The most distinctive feature of this site is a tryptophan on a target helix, with a tyrosine next to it and several arginines and lysines close by. The surface therefore offers broad aromatic faces alongside a good deal of positive charge. The target is the general stress protein CsbD from Gammaproteobacteria bacterium, and the binder is a 93-residue minibinder that lays a sheet of strands against the target's helices. Everything below, structures and outcomes alike, was computed, and nothing was measured in a lab.

Target sequence: MSSHPLTVSDWFRLKAYIQQDLAGVTEADLASCDGQREKLVTKLQEIYGITADEAEGAVAYYEQRIAMWYRSRLTGSASLKSRH
Starting binder sequence: MSKLERELVKFFNGFDGKEVQALFEIENSNGDTWEVDLLLVKTKKDELILVVDLESPKGEVHFEIKGDANDPDALKEIKKKALSRIEEVLAAN

Folding the sequences together gives this model.
């Protein structure tokens, strides 16, 4: 699962959240990742001088934030997806 | 005012200066149901980023629209561009 490529939708949302929270990450930094999760983890290590485990945890946090939003919408709007 | 316009107005009116999200469906003129998924954030560099994800059985379209948070017209321009591009996608499919 961790080696699975990010969806295009997840990538755009990860970029947006990262840019919202992390002032040290530029658009050029994110573009260099080519939508690849492993490159994003490496990029955060380089920028912040943190360990791979710490960078992995940061990426996972934003992935969970995305997942929790959709879970929240599906629970409150489960009929929206299931009815269509 | 179309459902798309109403949902976009509601979405942008919900922006609290940091972020807002929305998920809703629009049926295009061909009867296809498109899921519209929006995220607007302001970054620490005072950039506004609107993420747009459109999905239907016929395809997916993903794009972003950016603006300068220090520009008092940025949100209006982002909304106008979003409406135009979403309408273009719905009409083409």
């Amino acid at each position: 699962m961790s080696s699975h490529p990010l969806t295009v939708s997840d990538w755009f949302r990860l970029k947006a959240y990262i840019q919202q929270d992390l002032a040290g990450v530029t658009e050029a930094d994110l573009a260099s990742c080519d939508g690849q999760r492993e490159k994003l983890v490496t990029k955060l290590q380089e920028i912040y001088g943190i360990t791979a485990d710490e960078a992995e945890g940061a990426v996972a946090y934003y992935e969970q934030r995305i997942a929790m939003w959709y879970r929240s919408r599906l629970t409150g709007s489960a009929s929206l997806k299931s009815r269509h | 005012m179309s459902k798309l316009e109403r949902e976009l107005v509601k979405f942008f009116n919900g922006f609290d200066g940091k972020e807002v999200q929305a998920l809703f469906e629009i049926e295009n003129s061909n009867g296809d149901t498109w899921e519209v998924d929006l995220l607007l954030v302001k970054t620490k560099k005072d950039e506004l980023i609107l993420v747009v994800d459109l999905e239907s059985p016929k395809g997916e379209v993903h794009f972003e629209i950016k603006g300068d948070a220090n520009d008092p017209d940025a949100l209006k321009e982002i909304k106008k561009k979003a409406l135009s591009r979403i309408e273009e996608v719905l009409a083409a499919n």

In the starting model, binder Asp37 paired with target Arg13 and touched Tyr70, while binder Gln21 lay against Trp69. Binder Glu19, Glu35 and Glu64 formed salt bridges with target Arg65, Lys81 and Lys15, and binder Lys66 did the same with Glu27. Binder Leu39, Val41, Ile49 and Val51 supplied the greasy contacts. Each variant below was compared with the current lead, which at first was this starting design.

Variant 1: p.Asp37Glu, p.Val41Tyr, p.Lys44Phe

Asp37, on strand 2, held Arg13 by a salt bridge and a backbone hydrogen bond, and also hydrogen-bonded to Tyr70. Val41, on the same strand, sat against target Ala16 and Gln20. Lys44, in the loop that follows, shared a backbone-to-backbone hydrogen bond with Gln19 and touched Asp21 and Ala23. The combination was predicted to weaken binding, so the lead stayed as it was. Tyr41 and Phe44 actually gained contacts, but binder Glu19 lost its salt bridge with Arg65, and that lost charge pairing may have mattered. The three effects cannot be separated.

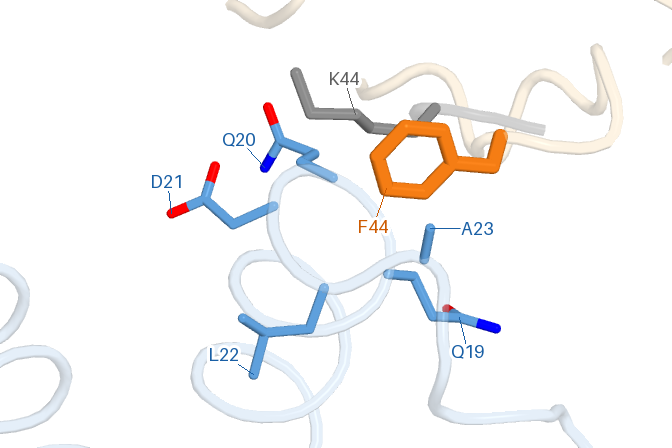
Close-up of p.Lys44Phe, with the old side chain in gray, the new one in orange and target residues Gln19, Gln20, Asp21, Leu22 and Ala23 in blue. Each close-up shows one of several predicted models, with close polar atoms joined by dashes; the text counts only contacts that most of the models share.

Variant 2: p.Gln21Pro, p.Glu64Lys, p.Lys66Glu

Gln21, on strand 1, hydrogen-bonded to target Tyr17 and lay against Trp69. On strand 4, Glu64 paired with Lys15 and touched Phe12, while Lys66 paired with Glu27. This variant was strongly disfavored by the calculation and was dropped. No reliable placement came out for the new residues. The likely trouble was charge, since two of the substitutions set like against like, though the proline may have contributed too.

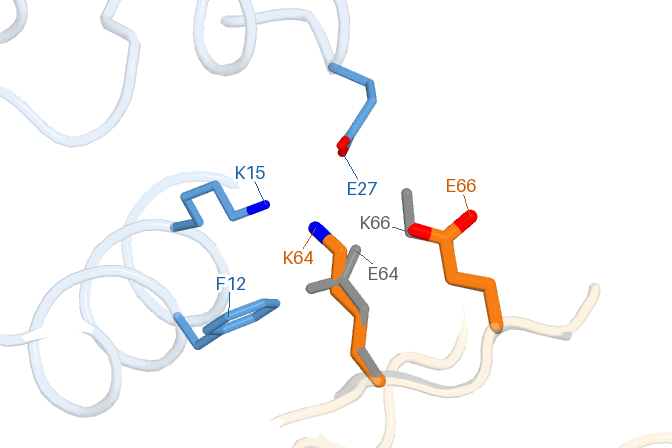
Close-up of p.Glu64Lys and p.Lys66Glu, laid onto the earlier design's pose, with target residues Phe12, Lys15 and Glu27.

Variant 3: p.Glu47Asp

Glu47, on strand 3, made only marginal contact with target Gln19. Shortening it by one carbon was predicted to impair binding severely, and the lead was kept. The model did not place Asp47 dependably, and the slight contact of the old residue does not explain so large a drop.

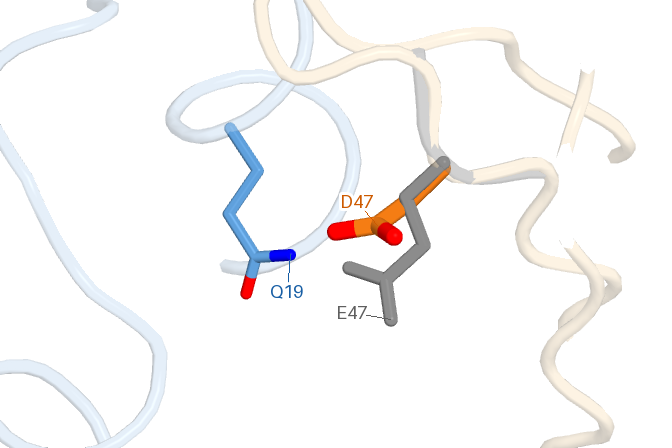
Close-up of p.Glu47Asp, laid onto the earlier design's pose, with target residue Gln19.

Variant 4: p.Lys44Pro

Here the loop residue Lys44, with its backbone hydrogen bond to Gln19 and its contacts with Asp21 and Ala23, was replaced on its own. The calculation predicted much worse binding, and the substitution was not kept. Pro44 had no trustworthy position in the model. Proline's rigid ring probably suited this loop poorly.

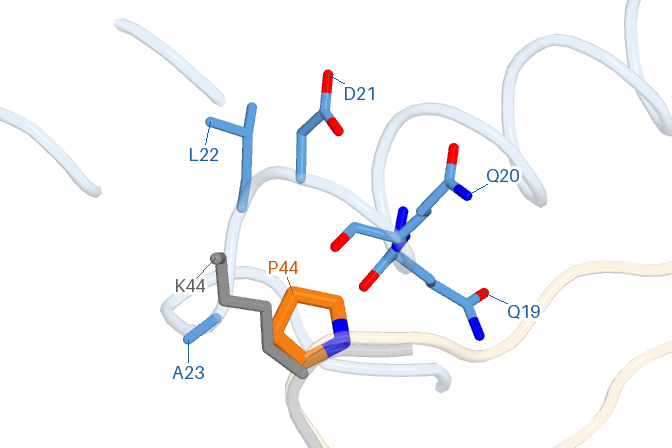
Close-up of p.Lys44Pro, laid onto the earlier design's pose, with target residues Gln19, Gln20, Asp21, Leu22 and Ala23.

Variant 5: p.Asp37Tyr

This substitution put a large aromatic where Asp37 had held Arg13 and touched Tyr70. It was predicted to weaken binding by a wide margin, leaving the lead unchanged. Tyr37 could not be placed with confidence. A plausible reason is the loss of the negative charge facing Arg13.

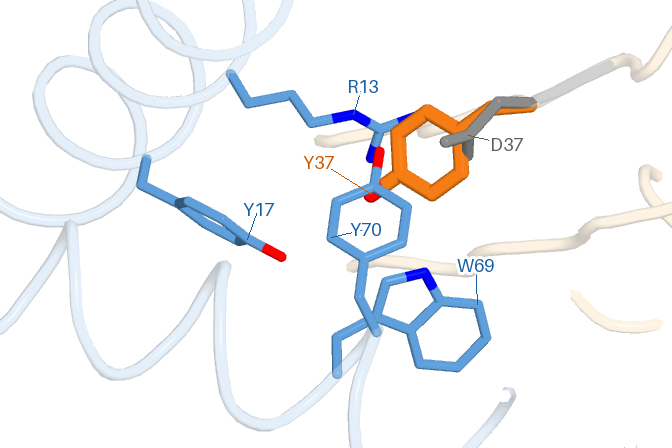
Close-up of p.Asp37Tyr, laid onto the earlier design's pose, with target residues Arg13, Tyr17, Trp69 and Tyr70.

Variant 6: p.Ile49Arg

Ile49, on strand 3, rested against target Gln19. With arginine there, the design was predicted to bind worse, and isoleucine was retained. The model gave no dependable contacts for Arg49. Exchanging a compact greasy side chain for a long charged one may have disturbed this part of the sheet.

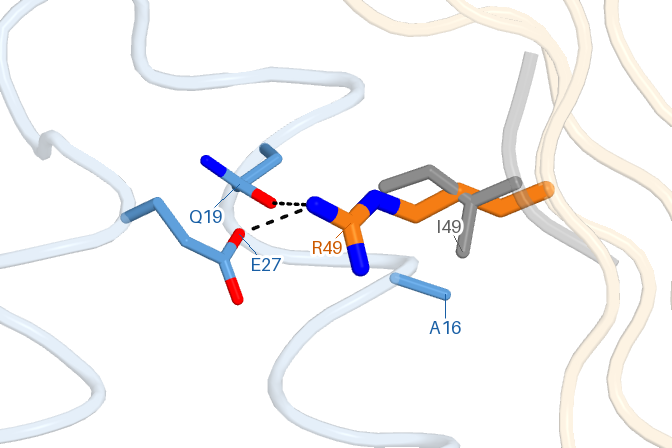
Close-up of p.Ile49Arg, with target residues Ala16, Gln19 and Glu27.

Variant 7: p.Leu23Tyr

Leu23, on strand 1, only grazed target Arg73. Replacing it with tyrosine was predicted to improve binding, and this variant became the current lead. Tyr23 now lay against Arg73. Nearby, binder Glu35 gained a salt bridge with Arg73, and Asp37 reached Trp69 and Arg73 while giving up its hydrogen bond to Tyr70. An aromatic ring is a good partner for an arginine, which probably helped.

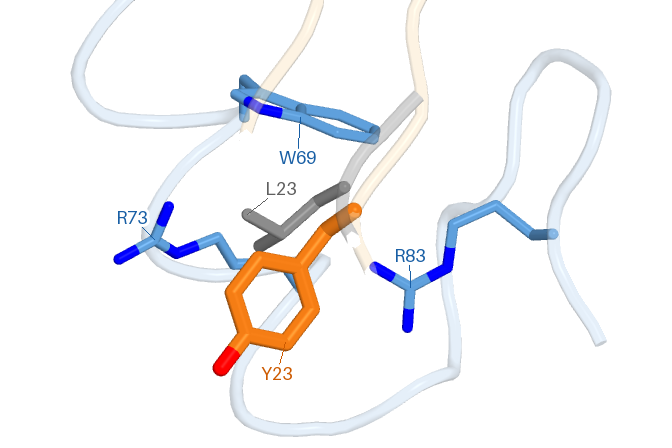
Close-up of p.Leu23Tyr, with target residues Trp69, Arg73 and Arg83.

Variant 8: p.Asp37Glu

In the new lead, Asp37 formed salt bridges with both Arg13 and Arg73 and hydrogen-bonded to Trp69. Glutamate, tried here alone, keeps the charge but is one carbon longer. It was strongly disfavored by the calculation, so aspartate stayed. Glu37 had no reliable placement. Since the charge was unchanged, the extra length is the likelier problem.

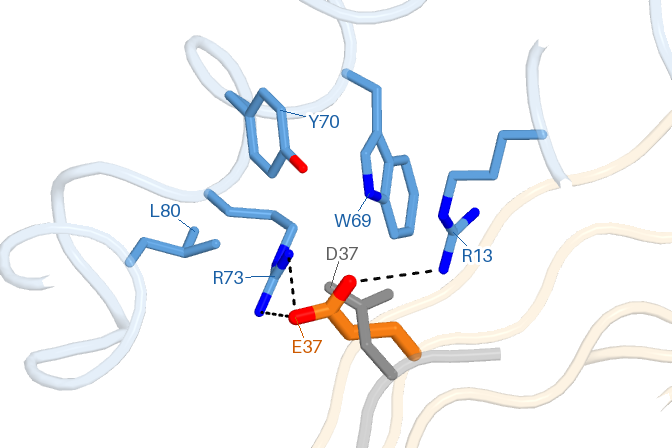
Close-up of p.Asp37Glu, with target residues Arg13, Trp69, Tyr70, Arg73 and Leu80.

Variant 9: p.Leu39Phe

Leu39, in the middle of strand 2, sat against target Arg13 and Tyr17. Phenylalanine in its place was predicted to impair binding, and leucine was kept. Phe39 held both contacts and added Ala16, but binder Gln21 lost its hydrogen bond to Tyr17. The bulkier ring may have crowded its surroundings.

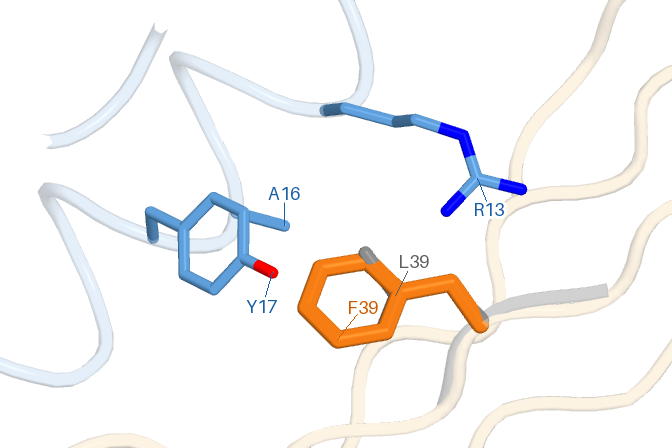
Close-up of p.Leu39Phe, with target residues Arg13, Ala16 and Tyr17.

Variant 10: p.Lys44Tyr, p.Val51Ala, p.Asp53Ser

Lys44 still had its backbone hydrogen bond to Gln19. On strand 3, Val51 touched Phe12, and Asp53 hydrogen-bonded to Ser9 and paired with Arg13. Predicted binding was essentially unchanged, and the lead was not replaced. Tyr44 moved onto Leu22 and Ala23 without the backbone bond, Ala51 still met Phe12, and Ser53 kept Ser9 but lost Arg13. Binder Gly14 gained a backbone hydrogen bond to Ser82, so gains and losses may have cancelled out.

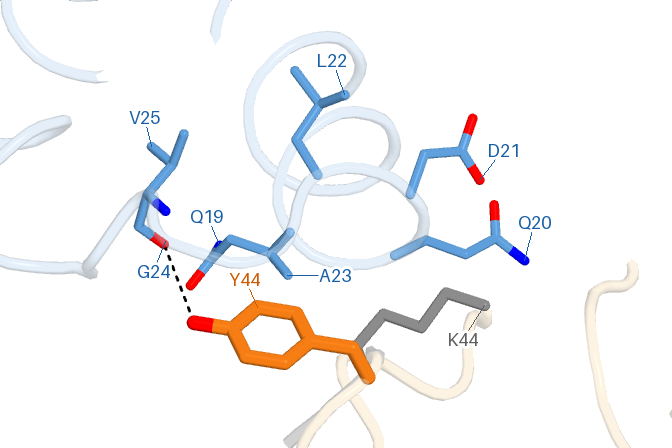
Close-up of p.Lys44Tyr, with target residues Gln19, Gln20, Asp21, Leu22, Ala23, Gly24 and Val25.

Variant 11: p.Asp16Lys, p.Lys44Arg, p.Lys66Tyr

Asp16, in a loop, had no steady contact with the target. Lys44 made its usual loop contacts, and Lys66 paired with Glu27. The calculation saw no real difference from the lead, which stood. Arg44 only skimmed Gln20 and Asp21, whereas Tyr66 hydrogen-bonded to Gln19 and still touched Glu27. Tyrosine's polar hydroxyl may have partly made up for the lost salt bridge.

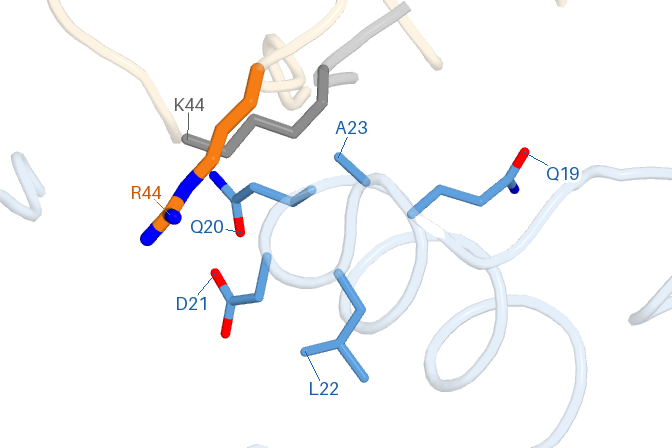
Close-up of p.Lys44Arg, with target residues Gln19, Gln20, Asp21, Leu22 and Ala23.

Variant 12: p.Val41Phe

Val41 sat against target Ala16 and Gln20. Phenylalanine at this position was predicted to bind far worse, and valine remained. Phe41 was not placed reliably. Its size is the simplest explanation.

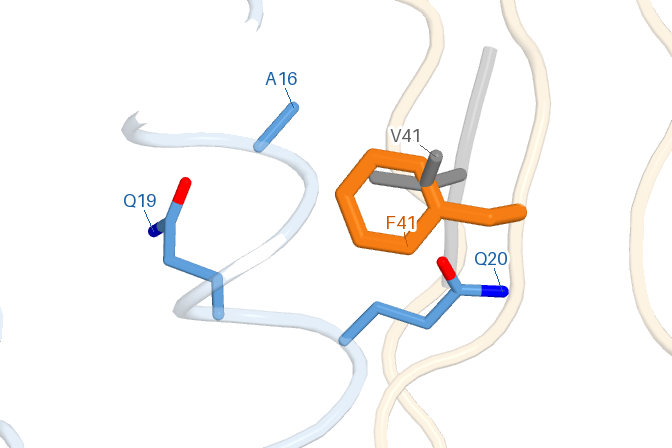
Close-up of p.Val41Phe, with target residues Ala16, Gln19 and Gln20.

Variant 13: p.Tyr23Ile

This substitution replaced the tyrosine lying against Arg73 with a branched aliphatic residue. It was predicted to weaken binding sharply, and Tyr23 was kept. Ile23 had no dependable pose. Losing the aromatic ring beside Arg73 is the probable cause.

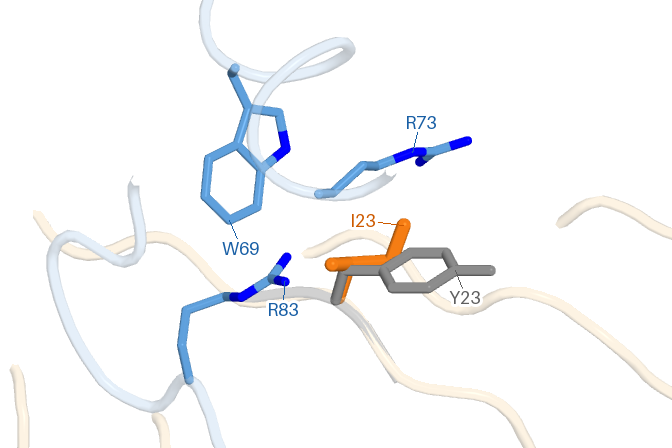
Close-up of p.Tyr23Ile, laid onto the earlier design's pose, with target residues Trp69, Arg73 and Arg83.

Variant 14: p.His62Asn

His62, on strand 4, touched target Val8 and Ser9. Asparagine there was favored by the calculation, and the variant became the current lead. Asn62 kept both neighbors and added Phe12. Elsewhere, Tyr23 reached Trp69, while Gln21 lost a hydrogen bond to Arg13. Asparagine's smaller size may have eased the fit, but these modest shifts explain the gain only in part.

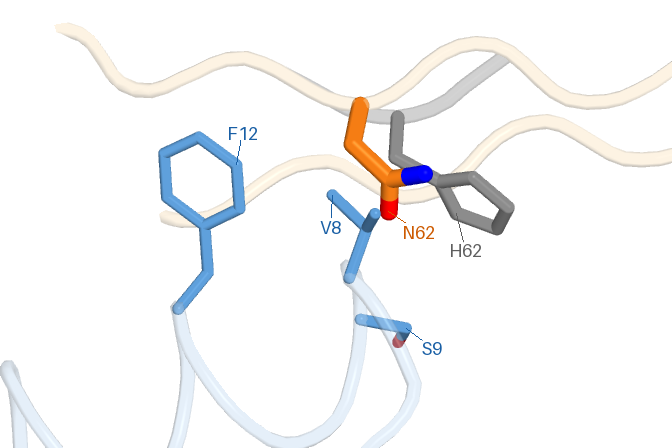
Close-up of p.His62Asn, with target residues Val8, Ser9 and Phe12.

Variant 15: p.Lys44Pro

Proline was tried again in the loop, now against the improved lead, where Lys44 still shared its backbone hydrogen bond with Gln19. The prediction was again much worse binding, and lysine stayed. Pro44 touched Gln20 and Ala23, but the backbone bond was gone. That loss is unlikely to be the whole story, because the groups containing Tyr44 and Arg44 also lacked it and held level. Proline's rigidity remains the better guess.

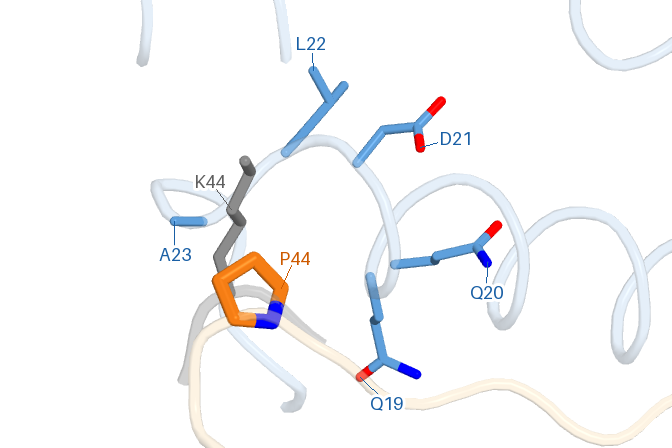
Close-up of p.Lys44Pro, with target residues Gln19, Gln20, Asp21, Leu22 and Ala23.

Variant 16: p.Glu19Leu, p.Asp53His, p.Glu64Trp

Glu19, in a loop, paired with Arg65 and hydrogen-bonded to Gln20. Asp53 just reached Ser9. Glu64 paired with Lys15 and touched Phe12, but lay near the like charge of Glu27. Together the substitutions were predicted to impair binding, and none was carried forward. Leu19 met Tyr17, His53 hydrogen-bonded to Ser9, and Trp64 covered Phe12, Lys15 and Ala16. Losing two salt bridges may have outweighed the added contact.

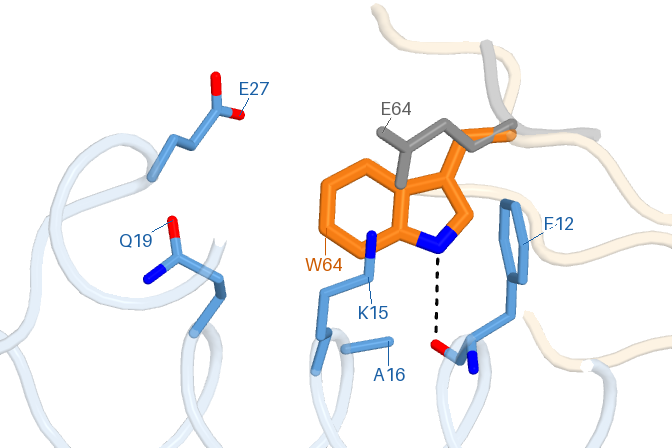
Close-up of p.Glu64Trp, with target residues Phe12, Lys15, Ala16, Gln19 and Glu27.

Variant 17: p.Glu47Lys

In the current lead, Glu47 sat near target Glu27, an unfavorable pairing of like charges. Reversing its charge left predicted binding about where it was, and the lead was not updated. Lys47 made no steady contact with the target, so the repulsion was probably minor.

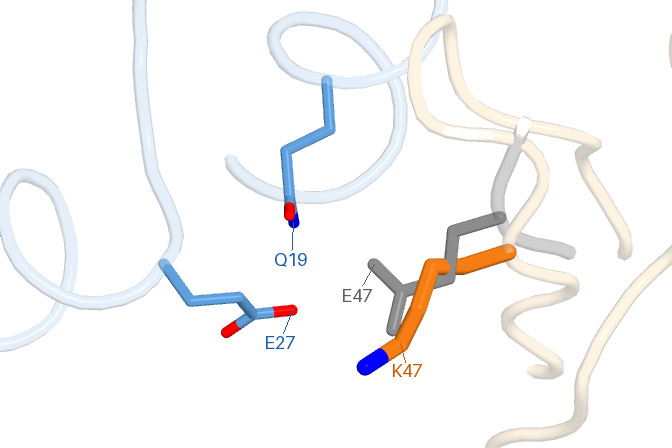
Close-up of p.Glu47Lys, with target residues Gln19 and Glu27.

Variant 18: p.Lys42Pro, p.Glu47Lys, p.Asp53Gly

Lys42, on strand 2, brushed Gln20, Glu47 lay near Glu27, and Asp53 just reached Ser9. The trio was predicted to strengthen binding and became the current lead. Pro42 and Gly53 made only slight contacts, with Gln20 and Arg13, and Lys47 made none that lasted. The visible gain was at binder Glu19, which added a salt bridge and a backbone-to-backbone hydrogen bond with Arg83. Because p.Glu47Lys alone had changed little, the benefit probably needed one or both of the others, though the contacts do not show how.

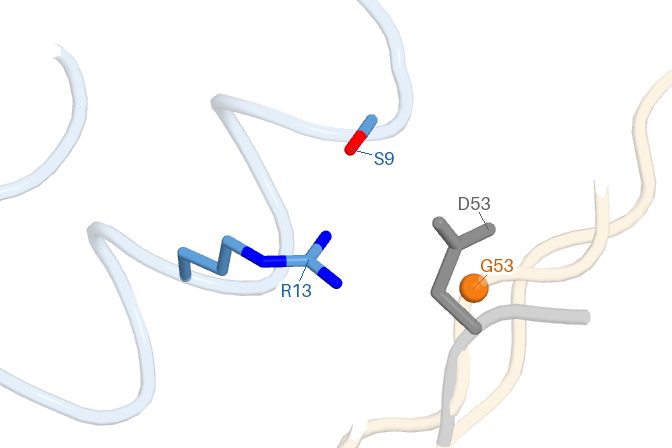
Close-up of p.Asp53Gly, with target residues Ser9 and Arg13.

The best design overall

That last variant finished as the best design, carrying p.Leu23Tyr, p.Lys42Pro, p.Glu47Lys, p.Asp53Gly and p.His62Asn. It was predicted to bind far better than the starting design, with a confidently modelled interface.

Final binder sequence: MSKLERELVKFFNGFDGKEVQAYFEIENSNGDTWEVDLLLVPTKKDKLILVVGLESPKGEVNFEIKGDANDPDALKEIKKKALSRIEEVLAAN

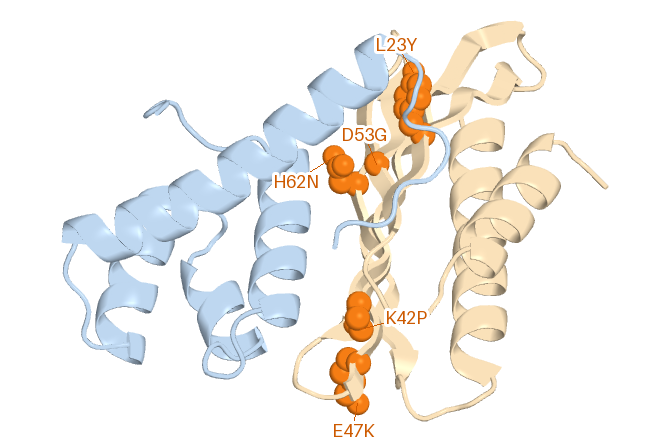
The whole final complex, with the target in pale blue, the binder in pale orange and the side chains that differ from the start shown as orange spheres.

What this target wants from a binder

The predictions favored an acidic, compact side chain at position 37, where aspartate paired with target Arg13 and Arg73. Tyrosine there did much worse, and so did glutamate when tested alone. Position 23 favored an aromatic: tyrosine, lying against Arg73 and Trp69 in the final model, outperformed both leucine and isoleucine.

The middle of the sheet favored modest greasy residues. Val41 and Leu39 each did better than phenylalanine, and Ile49 better than arginine. At position 62, asparagine was preferred to histidine beside Val8, Ser9 and Phe12.

Charge matching looked useful around the edges, with less certainty. Glu19 faced Arg65 and Arg83, and Glu64 faced Lys15, but their replacements were tested only in groups that did worse. Lys66 suited Glu27, although tyrosine was tolerated there within a group that held level.

In the loop at position 44, proline was the residue to avoid, having failed twice on its own. Tyrosine and arginine appeared in groups that held level, and phenylalanine in one that did worse. Position 47 accepted lysine but not aspartate, for reasons the contacts do not reveal. Proline at 42 and glycine at 53 came with a predicted gain, but neither was tested alone, so each deserves a separate test before being treated as a rule.